The binder covered a surface of a DUF2344 domain-containing protein from Chloroflexota where a tyrosine-bearing loop ran into a helix, beside a nonpolar loop and several arginines.

Target sequence: MADERPQRLRVTYRKADAVRYVGHLDLMRAWERALRRAHLPLAYTQGFSPHARLALGAPLAVGFEGDRELLDAWMSPHVAPLDVVQRLRGELPDGLSVVAVEEVPHEEPSLQSAITSATYELVFDRADIDADELRWRVDGLLATHELEWEEQRGQKTRVYDIRATVRAIDLRVEGGSVFVDMHLEAREGLTGRPLSVLDALGERARPRERRRTGLRLNEPPRTQQVLEFEEIFEEPLP

Starting minibinder, 79 residues: NAAAREEAVRQGYGDMTPEQRRSFLAFMAELSAILEEWARRGDDGLSEEELVLQEIYENDLEEMLDVARRHPLIRAALN

Modelled complex:
């Protein structure tokens, strides 16, 4: 029996340099336009001003590239994922490209709910940053149980535990570059920002390359498992 | 200005073309107008979808303002 509900497709895509300054709103518009130009049978919302059913994953900061970004699109009638890839050839602006298209069961959570963490790579010129000093600060941050952080967001001030947003930070020096890899929370109410983490580390240098390398979905709630572990080791080590 | 472009590249914001700068400024203005209108309506006047979009658009605008603060040619254009 054919399912009468619109097909849910997940597109994994790359956001490259040519569109790195395009924000979330305009990225959504670019995708809608490309899908329409490809003559894909997008399902639409109802009402006076129908719009295509599209959901982009976690917003990516202006100035970042993305290697495996996610969006969901709903199709009616159903379309084979390979046909989607083929029809999109030549319809995407420079800097957007398809990595994969997959069917997603209707029962899966929304992308906003499903995304739980993100991985990033920041690349610095070696001459601009003291890698050994940064290593010490990273070790210090990771050893800290909690770090209250305050930052200005527009006219609002946010106060939060920035340590809780950090799962891992790794550094490596290769040739003339220093690579900083971060694995940060991306849950509603607990989202880490790589540049905010750099600020909390006291690092004034800015990376010449900034990219989100991946999004992770449906991970178990970290706080339940971590809380049991942290309750055992709540006293900070000397 | 060549010095300003070199600083923006060193800060990781790339060398924006004049067309990219115009598009960037237009997007900032559009986001600001949307957010100002939604602020006048207040949260009670926004749908659940609009409330979700409001947070996204506020984040976009914040990031664009950060670029504008660090990119001399964009900053000059806002004055």
């Amino acid at each position: 029996m054919a399912d009468e509900r619109p097909q849910r497709l997940r597109v994994t895509y790359r956001k490259a340099d040519a569109v790195r300054y395009v924000g979330h709103l305009d990225l959504m518009r670019a995708w809608e336009r490309a899908l329409r130009r490809a003559h894909l049978p997008l399902a639409y919302t109802q009402g006076f001003s129908p719009h295509a059913r599209l959901a982009l994953g976690a917003p990516l900061a202006v100035g970042f590239e993305g290697d495996r970004e996610l969006l969901d699109a709903w199709m009616s009638p159903h379309v084979a994922p390979l046909d989607v890839v083929q029809r999109l050839r030549g319809e995407l602006p420079d800097g957007l490209s398809v990595v994969a298209v997959e069917e997603v069961p209707h029962e899966e959570p929304s992308l906003q709910s499903a995304i739980t963490s993100a991985t990033y790579e920041l690349v610095f010129d070696r001459a601009d940053i003291d890698a050994d000093e940064l290593r010490w600060r990273v070790d210090g941050l990771l050893a800290t149980h909690e770090l209250e952080w305050e930052e200005q967001r527009g006219q609002k001030t946010r106060v939060y535990d920035i340590r809780a947003t950090v799962r891992a930070i790794d550094l490596r020096v290769e040739g003339g570059s220093v690579f900083v890899d971060m694995h940060l929370e991306a849950r509603e109410g607990l989202t880490g920002r790589p540049l905010s983490v750099l600020d909390a580390l006291g690092e004034r240098a800015r990376p010449r390359e900034r990219r989100r390398t991946g999004l992770r979905l449906n991970e178990p709630p970290r706080t339940q498992q971590v809380l049991e572990f942290e309750e055992i080791f709540e006293e900070p080590l000397p | 200005n060549a010095a300003a472009r070199e600083e923006a590249v060193r800060q990781g914001y790339g060398d924006m073309t004049p067309e990219q700068r115009r598009s960037f400024l237009a997007f900032m203005a559009e986001l600001s107008a949307i957010l100002e209108e939604w602020a006048r309506r207040g949260d009670d006047g926004l749908s659940e979808e609009e409330l979700v979009l409001q947070e996204i658009y506020e984040n976009d605008l914040e990031e664009m303002l950060d670029v504008a603060r660090r990119h001399p040619l964009i900053r000059a254009a806002l004055n």

All structures and effects on binding were computed rather than measured, resting on a prediction model's assessment of the interface. Each mutation was made in the parent, the best design so far, initially the starting sequence.

## Tyrosine at position 12

The binder bearing G to Y at position 12 was predicted to underperform the parent by a wide margin. G12, in the loop after the first helix, had made a backbone hydrogen bond to target R20. The variant could not be placed reliably, perhaps because the loop had no room for a ring.

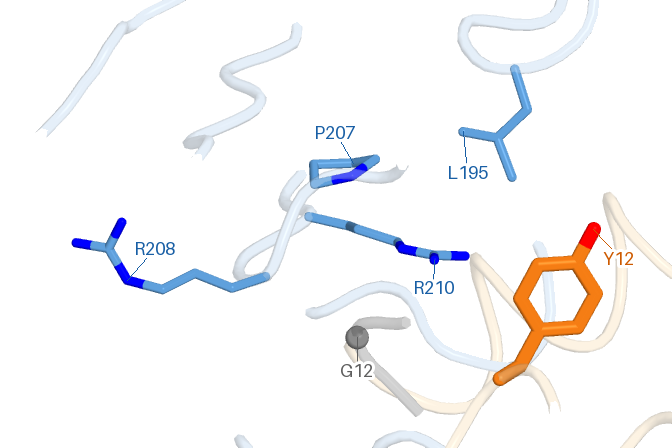
G to Y at position 12, overlaid on the parent's pose, with the old residue gray, the new orange, and target L195, P207, R208 and R210 blue. Each close-up shows one of several predicted models, with close polar atoms joined by dashes; some don't hold up in repeat predictions, and the text doesn't count them.

## Asparagine at position 12

With G to N at position 12, predicted affinity fell. Asparagine can adopt some backbone angles typical of glycine, yet the binding mode became uncertain, and with it the bond to target R20.

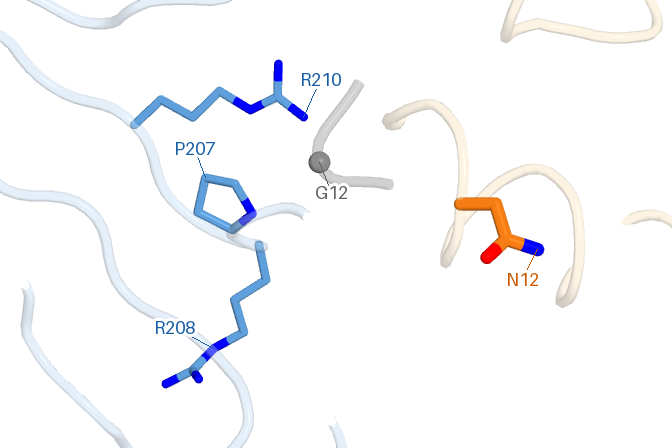
G to N at position 12, overlaid on the parent's pose near target P207, R208 and R210.

## Tyrosine at position 24

In the variant with F to Y at position 24, modelled recognition was far poorer than in the parent. F24, on the second helix, had rested against target Y21. One added hydroxyl left no dependable arrangement, suggesting that this site resisted extra length or polarity.

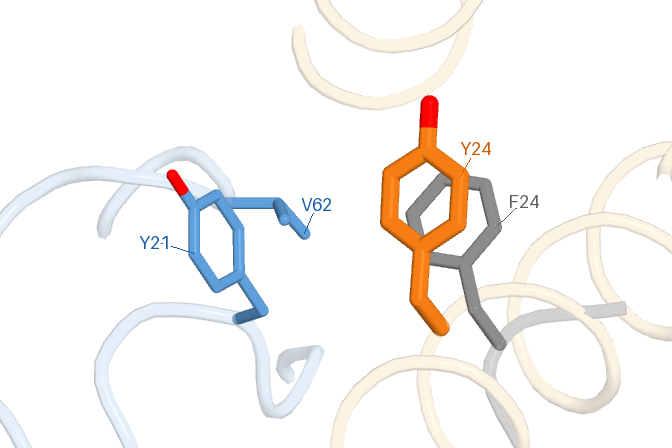
F to Y at position 24, with target Y21 and V62.

## Aspartate at position 12

The computed effect of G to D at position 12 was a reduction in binding, again without a trustworthy pose. Aromatic, amide and acidic replacements had all lost ground, so the backbone contact with target R20 probably depended on glycine's small size or flexibility.

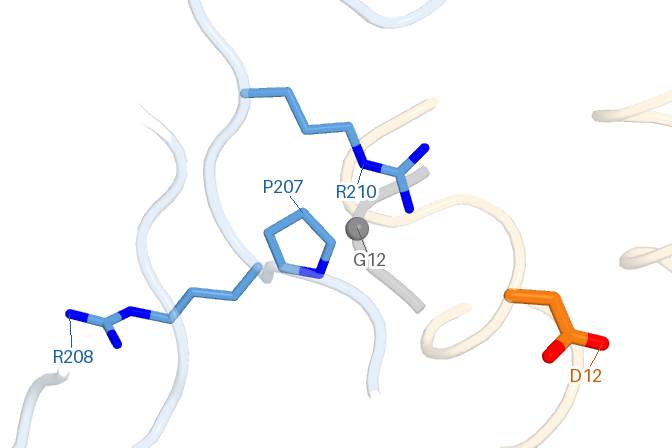
G to D at position 12, overlaid on the parent's pose beside target P207, R208 and R210.

## Aspartate at position 63

The binder bearing E to D at position 63 far outperformed the parent in predicted binding. This third-helix residue kept its packing against target V62 and gained salt bridges to target R153 and R193. Since the charge was unchanged, the shorter side chain presumably positioned its carboxylate better. This variant became the parent.

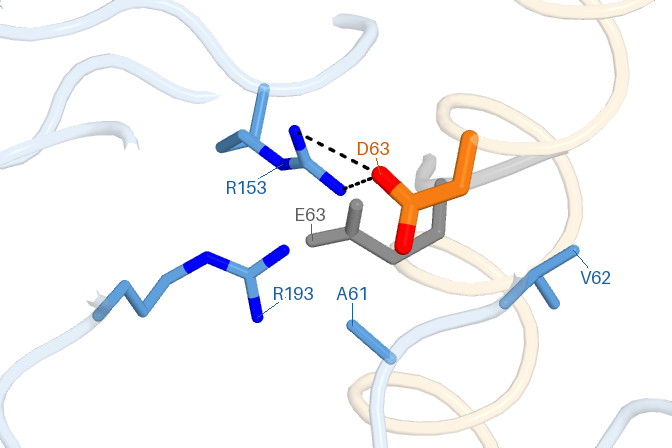
E to D at position 63, with target A61, V62, R153 and R193.

## Methionine at position 59

With N to M at position 59, expected affinity dropped sharply. N59, a helical turn from binder D63, had made backbone and side-chain hydrogen bonds to target R153. Methionine lacks the amide, a loss that may explain why the variant found no well-defined placement.

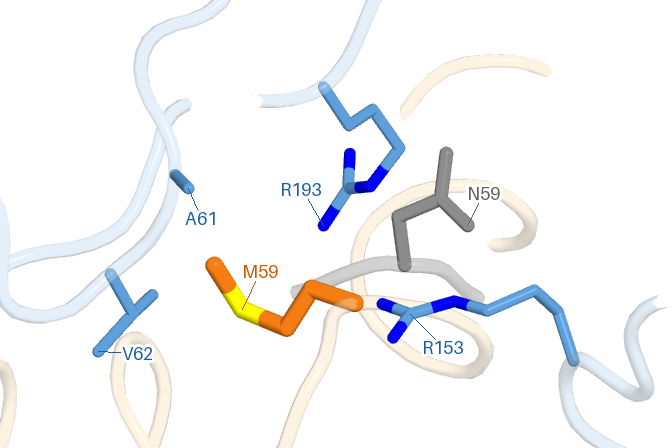
N to M at position 59, overlaid on the parent's pose near target V62, R153 and R193.

## Aspartate at position 30

In the variant with E to D at position 30, predicted recognition roughly equalled the parent's. Either acid on the second helix paired with target R29 while lying near the like charge of target D26. Shortening left that compromise intact, and E30 stayed.

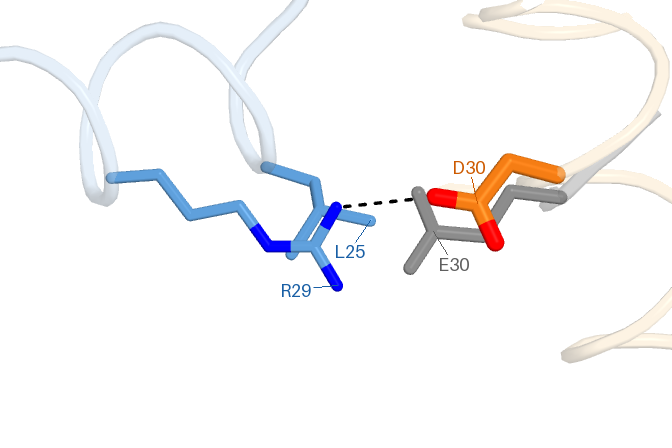
E to D at position 30, with target L25 and R29.

## Glutamate at position 16

The modelled effect of M to E at position 16 was weaker binding. The loop methionine had packed against target Y21, whereas glutamate only grazed it. A salt bridge appeared between binder R10 and target D128, but apparently did not repay the lost nonpolar contact.

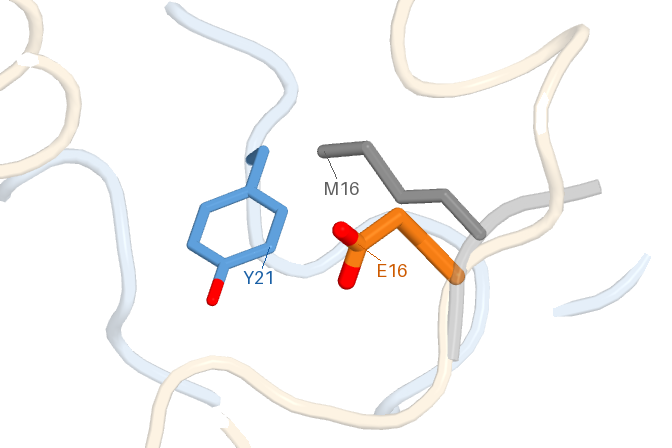
M to E at position 16, with target Y21.

## Proline at position 30

The binder bearing E to P at position 30 was predicted to underperform the parent. Proline escaped the repulsion from target D26 but gave up the salt bridge to target R29, and may have strained the helix. Gains elsewhere, including binder F27 against target V22, did not compensate.

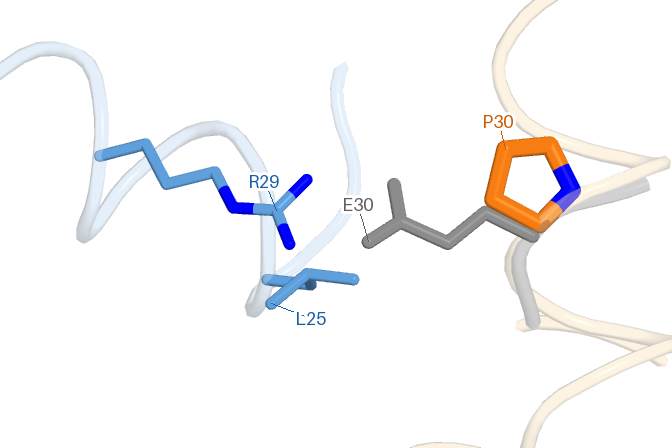
E to P at position 30, with target L25 and R29.

## Leucine at position 34

With I to L at position 34, computed affinity stayed about where it was. Both isomers merely brushed target L25 from the second helix, so their branching seemed to matter little. I34 was retained.

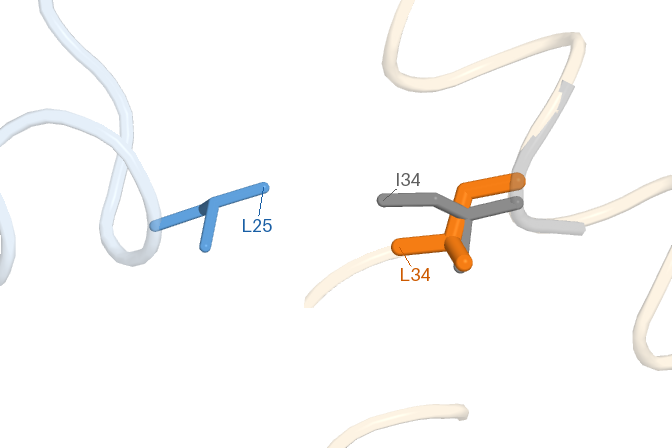
I to L at position 34, with target L25.

## Glutamine at position 27

In the variant with F to Q at position 27, predicted recognition improved over the parent. The second-helix phenylalanine had lain against target G23, L25 and D26. Glutamine kept the D26 contact and hydrogen-bonded to the backbone of target Y21 and G23, plausibly satisfying polar groups that a phenyl ring could not.

Binder E30 now packed against target L25, while binder Y13 traded packing on target Y21 for a hydrogen bond to target R210. This variant, carrying Q27 and D63, became the parent.

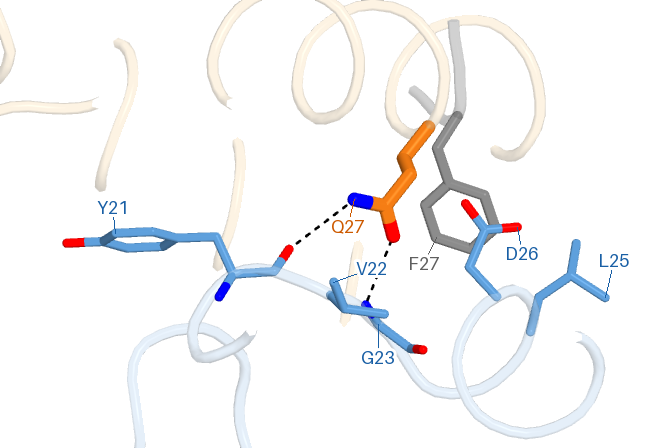
F to Q at position 27, with target Y21, V22, G23, L25 and D26.

## Glutamine at position 55

The expected effect of E to Q at position 55 on binding was neutral. Neither residue made lasting contact with the target from the third helix, and the charge appeared dispensable. E55 remained.

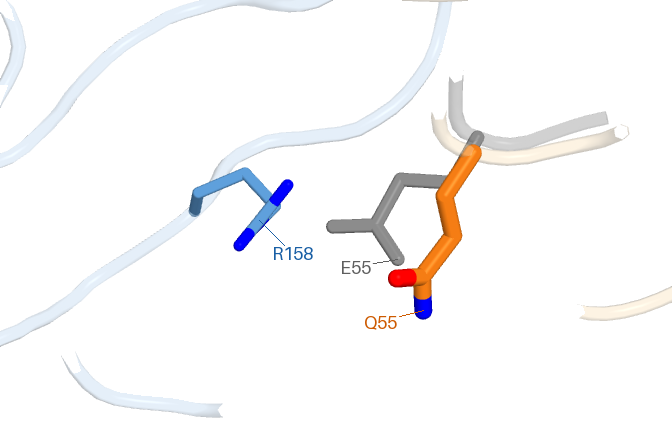
E to Q at position 55, with target R158.

## Tyrosine at position 55

The binder bearing E to Y at position 55 fell far short of the parent in modelled binding, and its placement was uncertain. E55 had no persistent target contact to lose, so the contacts offered no explanation. Since glutamine had been tolerated, the ring was a likelier cause than the lost charge.

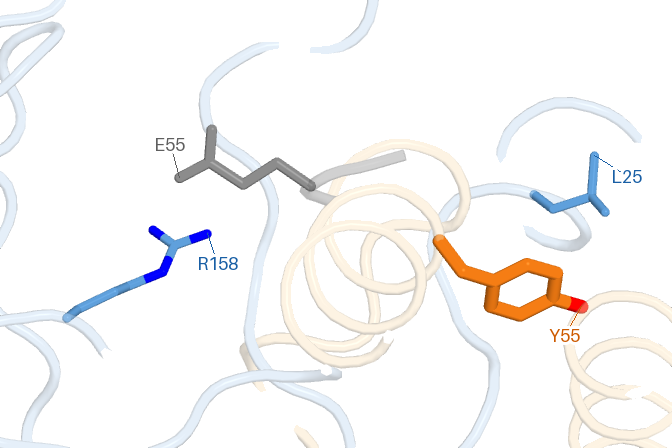
E to Y at position 55, overlaid on the parent's pose near target L25 and R158.

## Valine at position 24

With F to V at position 24, predicted affinity held roughly steady. Valine still met target Y21, now joined by binder Q20, although binder G12 lost a backbone bond to that tyrosine. The site thus seemed to accept a smaller nonpolar group more readily than a hydroxylated ring. F24 was kept.

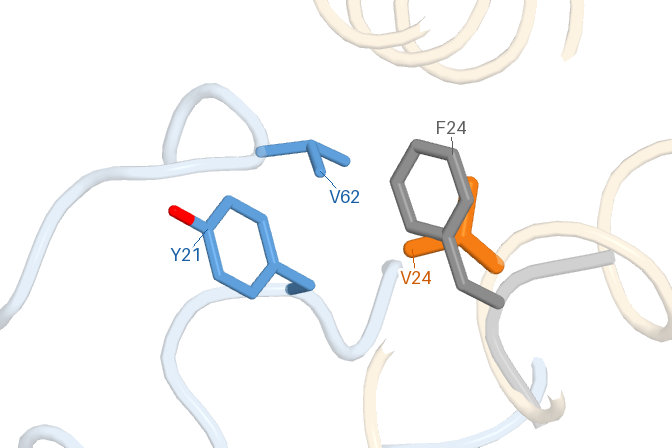
F to V at position 24, with target Y21 and V62.

## Isoleucine at position 49

In the variant with E to I at position 49, computed recognition was far poorer than in the parent. This third-helix position exchanged a glancing contact with target H51 for one with target M28. The binder shifted and its G12 lost the backbone bond to target Y21, though such faint local contacts did not explain the movement.

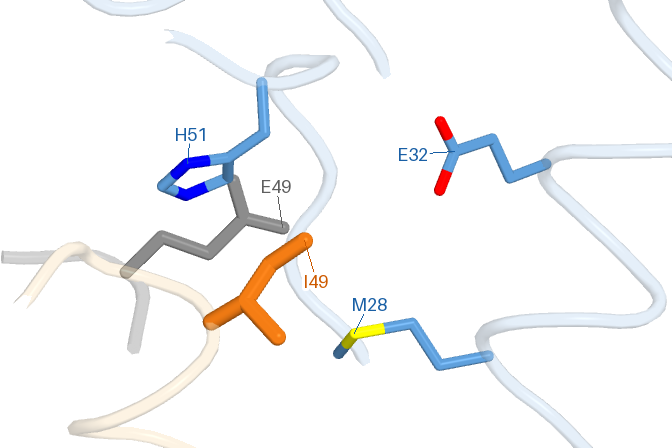
E to I at position 49, with the parent overlaid on the variant's pose near target M28, E32 and H51.

## Serine at position 11

The predicted effect of Q to S at position 11 on binding was neutral. Both first-helix residues made a backbone hydrogen bond to target R210, which probably made the side chain secondary. Binder G12 lost its bond to target Y21, while binder Y13 gained contacts with target R20 and Y21. Q11 stayed.

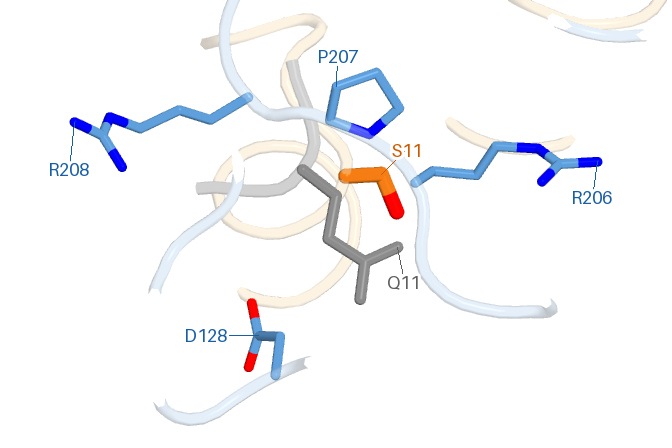
Q to S at position 11, with target D128, R206, P207 and R208.

## Serine at position 33

The binder bearing A to S at position 33 was expected to perform like the parent. Neither side chain consistently reached the target from the second helix, and the mutation was not carried forward.

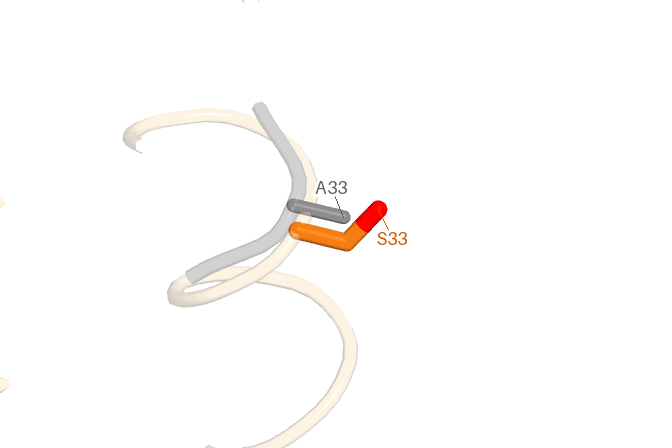
A to S at position 33, with no target residue near enough to draw.

## What the predictions favored

The best design combined E to D at position 63 with F to Q at position 27, and was predicted to bind far better than the start.

Final sequence: NAAAREEAVRQGYGDMTPEQRRSFLAQMAELSAILEEWARRGDDGLSEEELVLQEIYENDLEDMLDVARRHPLIRAALN

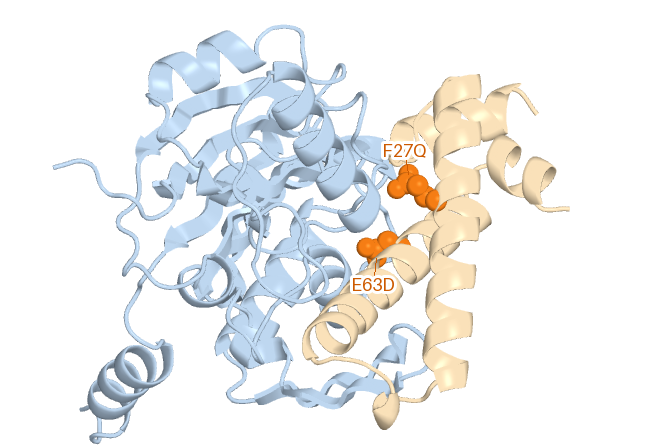
The final complex, with the target pale blue, the binder pale orange and the mutated side chains Q27 and D63 as orange spheres.

The predictions favored closely fitted polar groups on the binder: a short acid at 63 for target R153 and R193, asparagine at 59 for target R153, and glutamine at 27 for the backbone of target Y21 and G23. Either acid served at 30, opposite target R29. Around target Y21 they favored nonpolar packing, from methionine at 16 and phenylalanine or valine at 24, with glycine at 12 in the loop. Binder I56, Y57 and M64 covered target H24, P59, L25 and V62, but were never varied.

The predictions argued against adding a side chain at 12, an acid at 16, a ring hydroxyl at 24, proline at 30 or methionine at 59. They also disfavored isoleucine at 49 and tyrosine at 55, so a position with little target contact was not necessarily free to change.